Target, a DUF4237 domain-containing protein from Eubacteriales: MLGRLLSGKAIGTDELVVRDTKFLDADENIDWEKWAPNGGRVPGTIKENQTIPAGTIIDRYGSQWGKYTSPAGVPYEQRALPYIENPNAYHKYEVLKPIDNVTISEIAPAFEQVGAGIQYELPNNIKKLKELDYIKEIK

Starting nanobody, numbered sequentially along the chain: QLQLVESGGGLVQAGGSMRLSCAASRNFFDYVVGWHRQAPGKQRELVAKIIVVFTSYADSVKGRFTISRDNTKNTVYLQMNSLKVEDTAVYYCAAYEFSPKRTYWGQGTQVTVSS

The two are predicted to dock like this:
């Protein structure tokens, strides 16, 4: 099931596929509250109102509509994501000017992944931050 | 690549304090930065580390040493209080980059604690 993609799918798809249907709720949406309580944060490690300085390289597995990133290169299992790892969904960004109002935390175990990475919850989604010249995508 | 320069070492009396600095040639905000030390005839050991805003310490220095940073200067500090003769060592700054996986070392600064 999870190893099967739609027939005729375009090469290079960035679709995110869950590793196990038990991570879904009755409406087939990812059950984030059940599997990743507190927004996936380790409660004693939450640092609000932080600034990421210019020149920092951050990354994300996911669409430009998300706001959760990590220091570039954090191992996949430390991100505690529910998806099969998809290299086509991986994006790396350079911070062009300081990003304020970032929440930084350690990532709790979730979705049967060890966690223990670091997440940056940005003050807006990637698309908006690119439009405002806070970040640019890099290879 | 990334260059690290330690400073602040020297001679200090037991019970005294000293602050080491590790200045980086560029942004290393989300690198894992550690202070290591090596006494004569001993293996190099990690004494303190910082990743982003999170710190940890070896038991032998906990409560006496504090690691901190100033991102405007690309510098990480080690404040060493209540120094003991056993703290005598060359102290090295190291920074670990996640991607590509790479560790950068400074050349070290000598700390000598006299009784």
């Amino acid at each position: 099931m999870l190893g099967r993609l739609l027939s005729g799918k375009a090469i290079g798809t960035d679709e995110l596929v869950v590793r196990d249907t038990k991570f879904l709720d009755a409406d087939e949406n990812i059950d984030w509250e059940k599997w990743a309580p507190n927004g996936g944060r380790v409660p004693g490690t939450i640092k609000e109102n932080q600034t990421i300085p210019a020149g920092t390289i951050i990354d994300r597995y996911g669409s430009q509509w998300g706001k959760y990133t990590s220091p570039a290169g954090v191992p996949y299992e430390q991100r505690a994501l529910p998806y099969i790892e998809n290299p086509n969904a991986y994006h790396k960004y350079e911070v062009l000017k300081p990003i304020d109002n970032v929440t930084i935390s350690e990532i709790a175990p979730a979705f049967e992944q060890v966690g223990a990475g670091i997440q940056y919850e940005l003050p807006n989604n990637i698309k908006k931050l690119k439009e405002l010249d806070y970040i640019k995508e890099i290879k | 690549q990334l260059q690290l320069v330690e400073s602040g070492g020297g001679l200090v009396q037991a019970g005294g304090s000293m602050r080491l600095s590790c200045a980086a040639s560029r942004n290393f905000f989300d690198y894992v930065v550690g202070w290591h030390r090596q006494a004569p005839g001993k293996q190099r050991e990690l004494v303190a580390k910082i990743i982003v805003v999170f710190t940890s310490y070896a038991d032998s220095v906990k409560g006496r040493f504090t690691i901190s940073r100033d991102n405007t200067k690309n510098t990480v500090y080690l404040q060493m209080n209540s120094l003991k003769v056993e703290d005598t060592a060359v102290y090295y700054c190291a920074a670990y980059e996640f991607s590509p996986k790479r560790t950068y070392w400074g050349q070290g600064t000598q700390v000598t604690v006299s009784s």

Nothing was measured in a lab: all structures and outcomes were computed predictions.

Taken as a pair, Asp30Asn in the binder's CDR1 and Phe98Tyr in CDR3 were predicted to tighten binding over the starting design. Asn30 kept the aspartate's contact with target Pro71 and hydrogen bond to target Tyr120, and added a hydrogen bond to the backbone of target Ile57. Tyr98 still lay against target Pro71 and Gly73 but also reached Val74. Either addition could have helped, and this mutant became the template for further swaps.

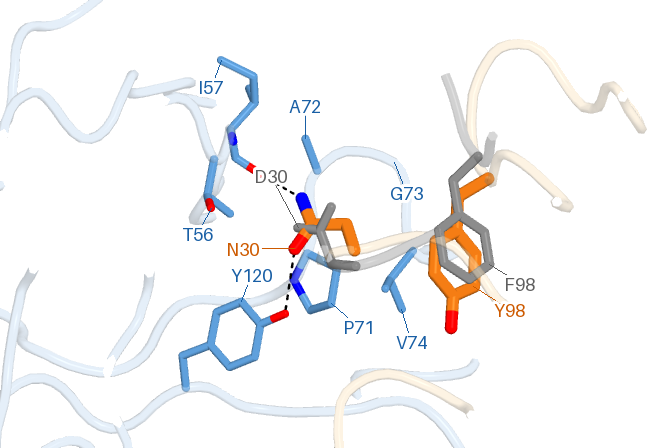
Asp30Asn and Phe98Tyr, with old side chains gray, new ones orange, and target residues including Ile57, Pro71, Val74 and Tyr120 blue. Here and below, any dashes link polar atoms that lie close in one sampled model; the text follows the consensus of the predictions, so the two can differ.

In the modelled complex, the Asn30Tyr and Phe54His mutant bound far less favorably than the template. It had no reliable placement, so its contacts could not be read. The template's Phe54, in CDR2, had covered target Thr45, Lys47, Ile104, Ser105, Glu106 and Ile118. A smaller, more polar ring there, or a bulky one at position 30, may have spoiled the fit.

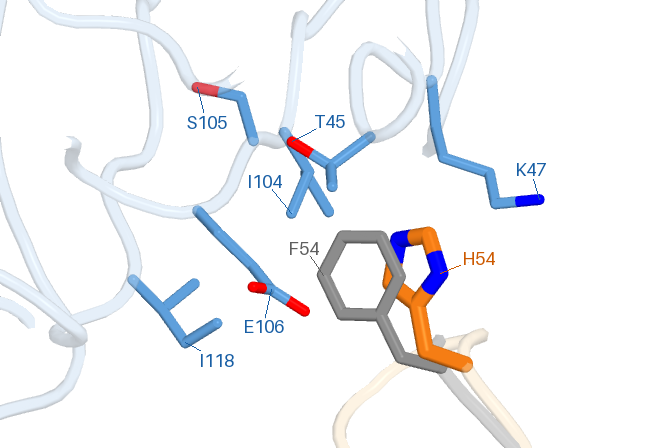
Phe54His laid onto the earlier design's pose, near target Thr45, Lys47, Ile104 and Ile118.

Asn30Asp with Ile51Phe, versus the template: predicted binding was far weaker. Asp30 lost both hydrogen bonds. In CDR2, Phe51 kept the isoleucine's contact with target Ile118 and extended to target Pro71, which binder Tyr98 no longer touched. The larger ring may have crowded the tyrosine away.

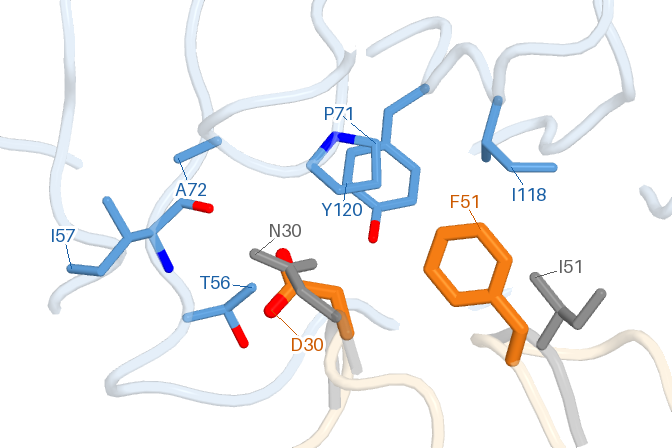
Asn30Asp and Ile51Phe with target Ile57, Pro71, Ile118 and Tyr120.

Relative to the template, Pro100Ala probably bound better, by prediction, and was carried forward. Neither residue at this CDR3 position stayed in touch with the target, so contacts did not explain the gain. Removing proline's backbone constraint may have let the loop settle more comfortably.

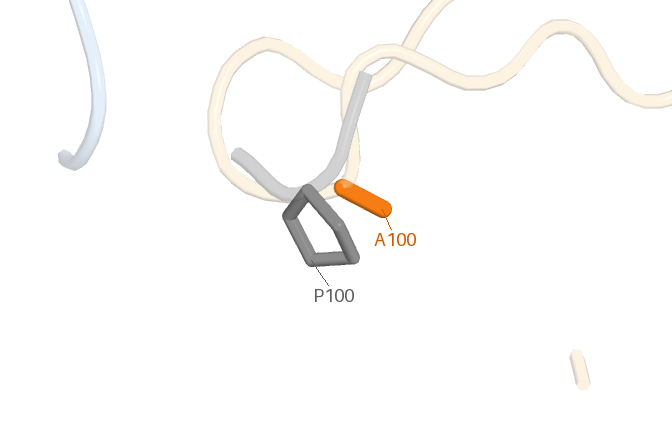
Pro100Ala, with no target residue near enough to draw.

For Asn30Thr with Tyr98Leu, the computed consequence was a large loss in binding. Thr30 touched target Pro71 but made neither of the asparagine's hydrogen bonds. Leu98 kept target Gly73 while giving up Pro71 and Val74, suggesting that it could not cover this loop as a ring did. Elsewhere, binder Val52 gained target Ile118 and binder Phe29 lost target Ile52.

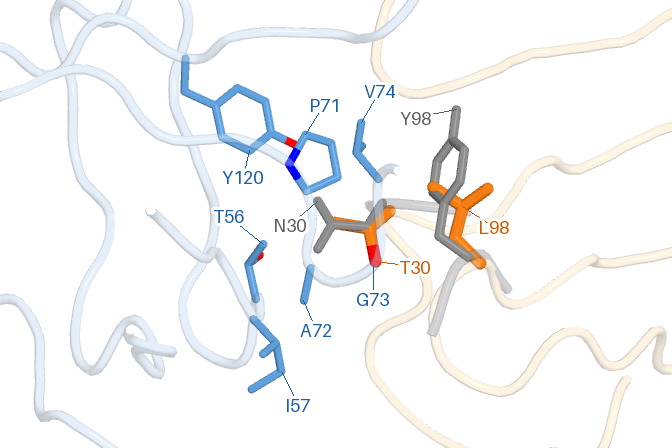
Asn30Thr and Tyr98Leu with target Ile57, Pro71, Gly73, Val74 and Tyr120.

Taken alone, Ile51Asn was expected to bind less tightly than the template. Asn51 only grazed target Ile118, where the isoleucine had packed, and binder Asn27 lost contact with target Gly55. A polar amide was probably a poor partner for the hydrocarbon side chain of Ile118.

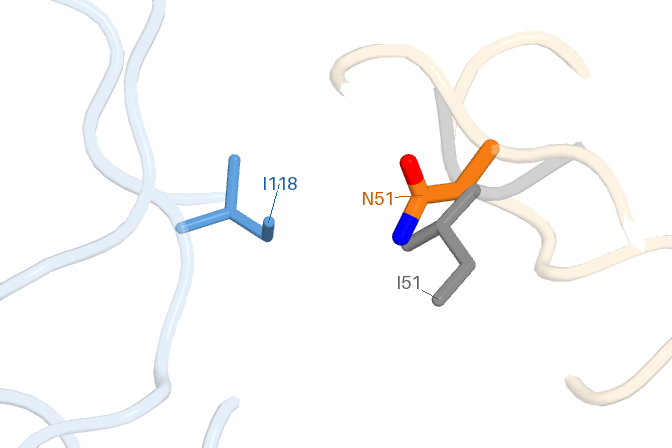
Ile51Asn beside target Ile118.

Modelled with the target, the Ser99Ala mutant bound about as favorably as the template and was not kept. Ser99, in CDR3, had brushed target Ala72 and Gly73, whereas Ala99 made a backbone-to-backbone hydrogen bond with Ala72. Such a bond needs no side chain, and the serine hydroxyl appeared dispensable.

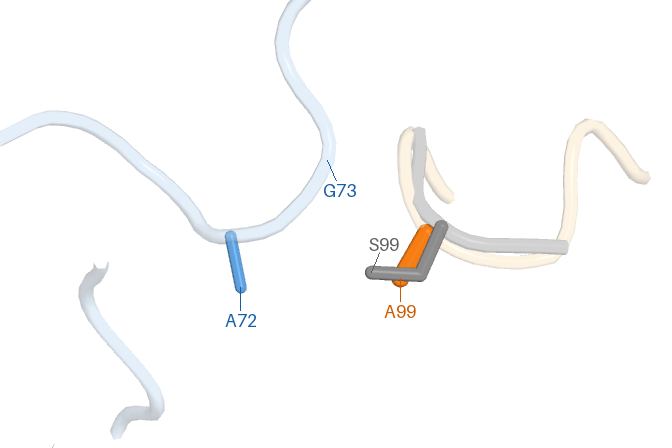
Ser99Ala beside target Ala72 and Gly73.

Asn30Arg with Val52Ala, set against the template, gave far weaker predicted binding. Arg30 rested on target Ile57 and Pro71 without either hydrogen bond. In CDR2, Ala52 kept target Ile104 but no longer reached target Tyr120, so both positions had let go of that tyrosine. A new contact between binder Phe29 and target Thr56 evidently did not compensate.

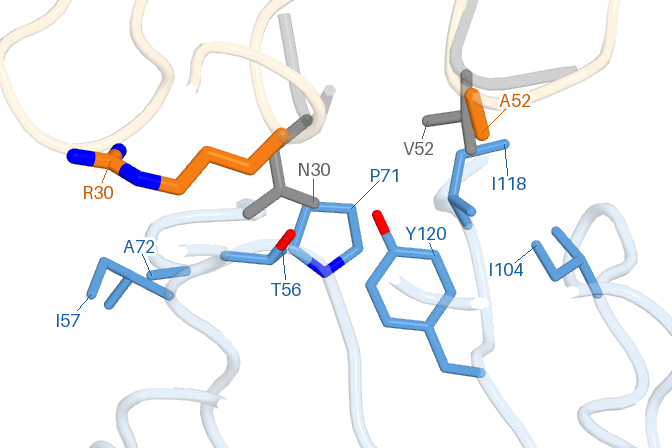
Asn30Arg and Val52Ala with target Ile57, Pro71, Ile104 and Tyr120.

Relative to the template, Tyr31Phe was predicted to bind about the same, and the tyrosine stayed. Neither ring at this CDR1 position made lasting contact with the target, which was consistent with the hydroxyl mattering little.

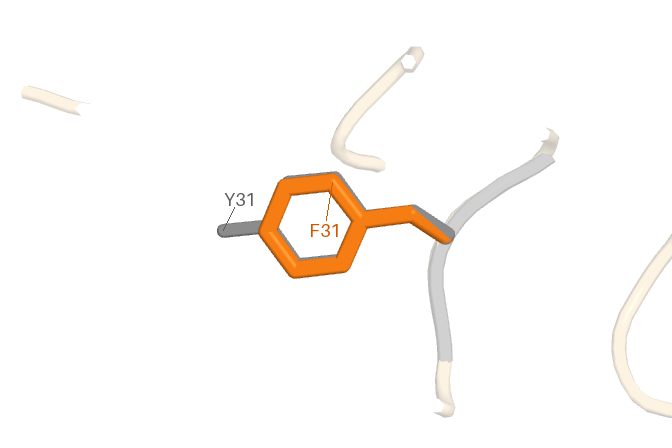
Tyr31Phe, with no target residue close enough to show.

The modelled effect of Asn30Asp with Ser56Thr was a loss in binding. Asp30 retained target Pro71 and the hydrogen bond to target Tyr120, but not the bond to the target's Ile57 backbone. Binder position 56, in CDR2, had no steady contact before or after, making the missing bond the likelier cause. The loss came even though binder Val52 gained target Ile118 and binder Ser99 formed a backbone hydrogen bond with target Ala72.

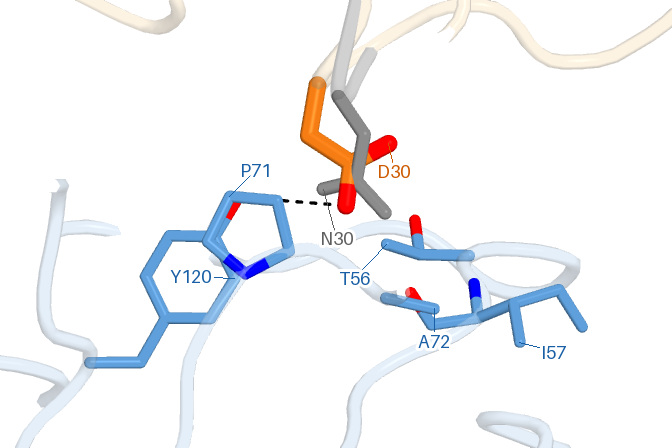
Asn30Asp with target Thr56, Ile57, Pro71, Ala72 and Tyr120.

On its own, Ile51Val was expected to bind about as tightly as the template, which stayed unchanged. Valine packed against target Ile118 as isoleucine had. Beside the asparagine result, this suggested that hydrophobic character mattered more here than one extra carbon.

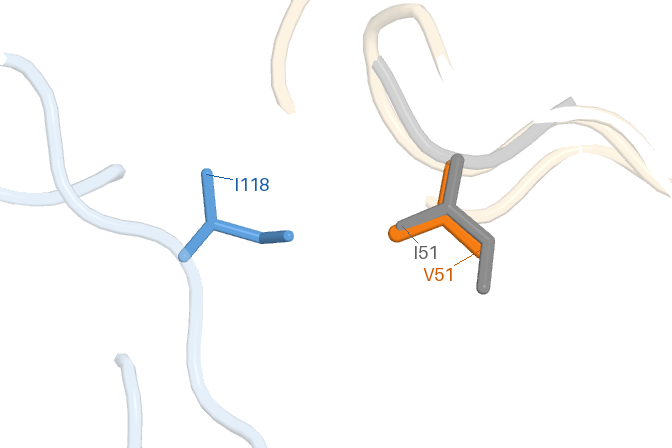
Ile51Val beside target Ile118.

In the computed complex, the Asn30Asp and Val53Ala mutant bound far less favorably than the template. Asp30 again lacked the bond to target Ile57. In CDR2, Ala53 kept target Lys47 but lost target Ile104, and this thinner packing plausibly deepened the loss. Binder Tyr98 gained target Pro75 and binder Ser99 bonded to the backbone of target Ala72, without rescuing the mutant.

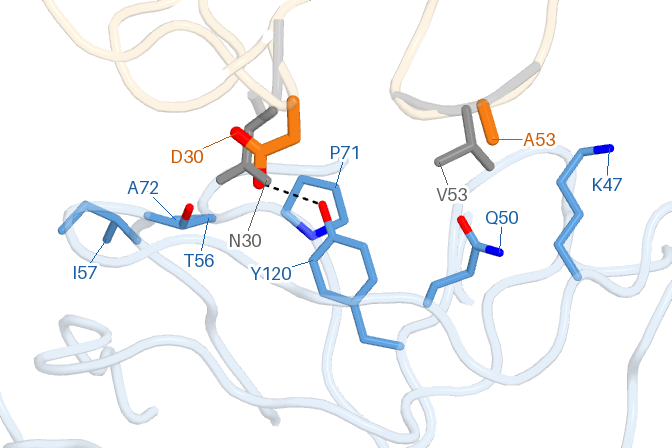
Asn30Asp and Val53Ala with target Lys47, Gln50, Ile57, Pro71 and Tyr120.

Lys101Asn with Arg102Lys, versus the template: predicted binding was about the same, and neither swap was kept. These CDR3 positions had no persistent target contacts in either form, and dropping one positive charge made no evident difference.

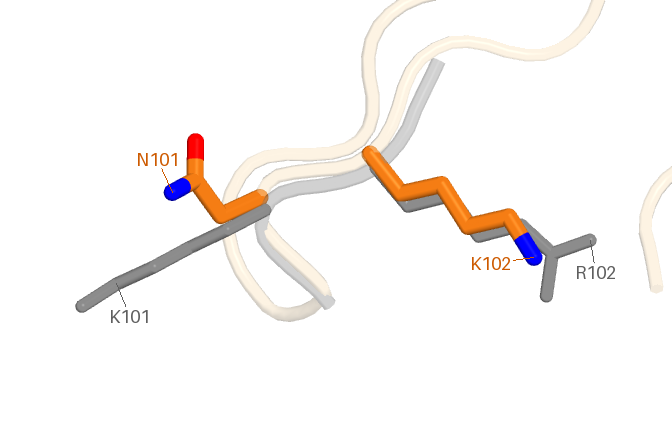
Lys101Asn and Arg102Lys, with no target residue within drawing range.

Relative to the template, Asn30Asp alone was predicted to bind worse. Asp30 still touched target Pro71 but lost the hydrogen bonds to target Ile57 and Tyr120. This mutant isolated position 30, and since the two side chains are nearly the same size, it suggested that a neutral amide suited the site better than a carboxylate. The larger losses seen when this swap came with Ile51Phe or Val53Ala implied that those partners added costs of their own.

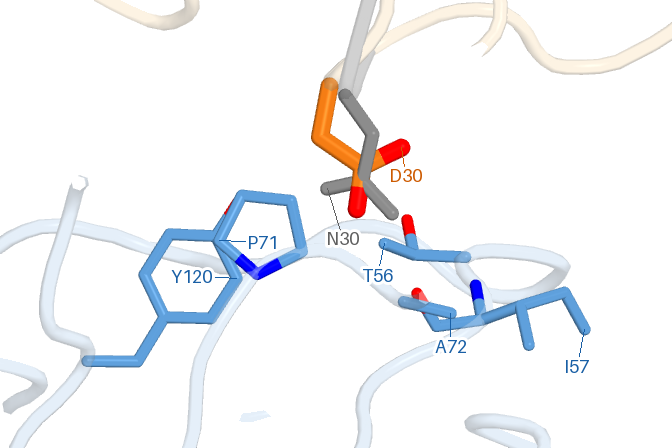
Asn30Asp among target Thr56, Ile57, Pro71, Ala72 and Tyr120.

For Asn30Glu with Phe54Leu, the predicted consequence was a large loss in binding. Glu30 touched target Thr56, Ile57 and Pro71 and bonded to the backbones of Ile57 and Ala72, but lost the bond to Tyr120. Leu54 kept the phenylalanine's polar neighbors while losing target Ile104 and Ile118. Binder Asn27 also lost target Gly55 and its hydrogen bond to target Thr56. Bonding to Ile57 was apparently not sufficient, though the two swaps' shares could not be separated.

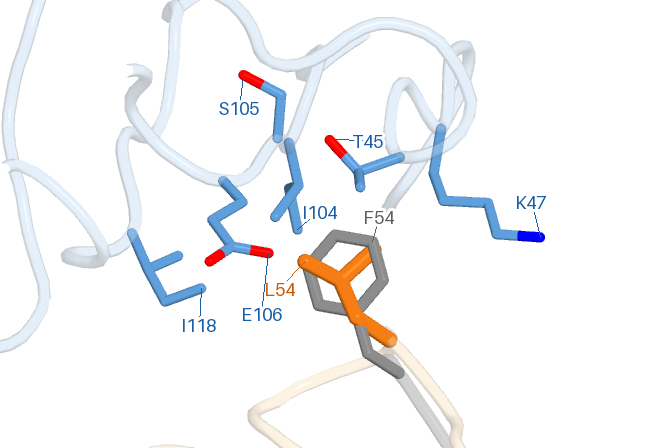
Phe54Leu with target Thr45, Lys47, Ile104, Ser105, Glu106 and Ile118.

Taken together, Ile51Val and Arg102Thr were predicted to tighten binding, and both entered the template. Val51 preserved the contact with target Ile118, while binder position 102 had no steady contact as arginine or threonine. Because Ile51Val alone had made no clear difference, the gain probably came from Arg102Thr or from the combination. The contacts did not reveal why.

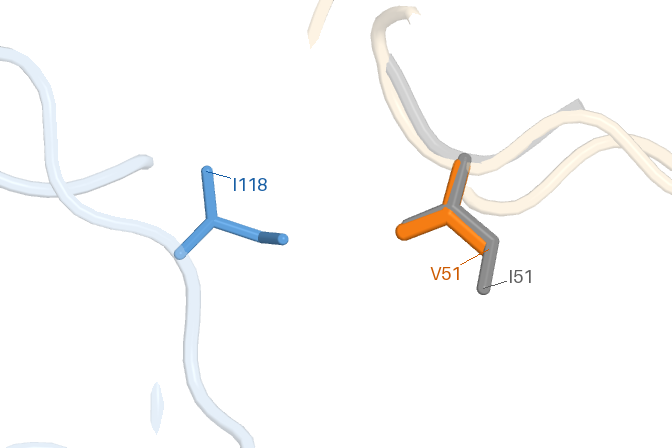
Ile51Val next to target Ile118.

When modelled, the Asn30Leu and Tyr98Trp mutant bound far less favorably than this new template. Its position on the target was too uncertain to assign contacts. Leucine's side chain cannot make hydrogen bonds as asparagine's can, and tryptophan may have been too bulky beside target Pro71, Gly73 and Val74.

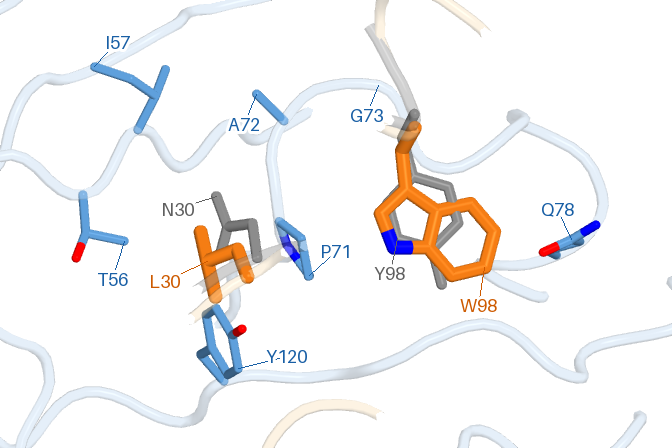
Asn30Leu and Tyr98Trp with target Ile57, Pro71, Gly73, Gln78 and Tyr120.

The best design carried Asp30Asn, Ile51Val, Phe98Tyr, Pro100Ala and Arg102Thr. It had a confidently modelled interface and was predicted to bind far better than the starting nanobody.

Final sequence: QLQLVESGGGLVQAGGSMRLSCAASRNFFNYVVGWHRQAPGKQRELVAKIVVVFTSYADSVKGRFTISRDNTKNTVYLQMNSLKVEDTAVYYCAAYEYSAKTTYWGQGTQVTVSS

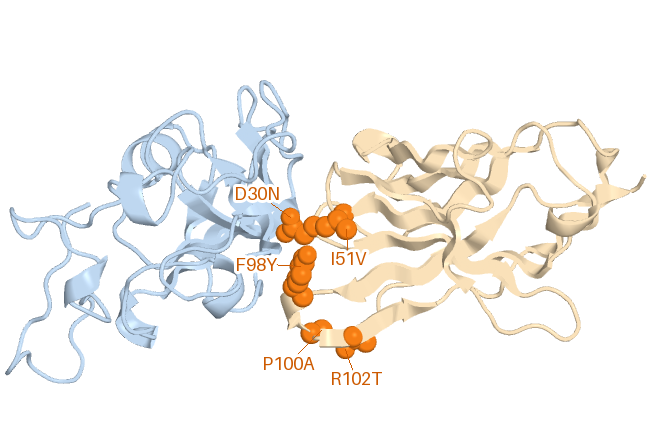
The whole final complex, with the target pale blue, the binder pale orange, and side chains that differ from the start as orange spheres.

The predictions favored a binder with hydrogen bonds from CDR1 and hydrophobic packing from CDR2. The clearest preference was for asparagine at binder position 30, bridging the target's Ile57 backbone and Tyr120 while resting on Pro71. Every mutant that replaced it fared worse, although only aspartate was tested alone. Nearby, binder Asn27 bonded to target Ala54 and Thr56, and binder Phe29 lay against target Ile52, Pro53 and Tyr120; neither was varied.

Against the target strands bearing Ile104, Ile118 and Tyr120, the favored binder residues were isoleucine or valine at 51, valines at 52 and 53, and phenylalanine at 54. Tyrosine at binder position 98 covered the target loop at Pro71, Gly73 and Val74. The evidence for positions 52 to 54 and 98 came only from paired swaps. Away from direct contact, the predictions favored binder Ala100 and, alongside Val51, Thr102. They argued against charge or bulk at 30 and a polar side chain at 51 and, less certainly, against a ring at 51, alanine at 52 or 53, histidine or leucine at 54, and leucine or tryptophan at 98.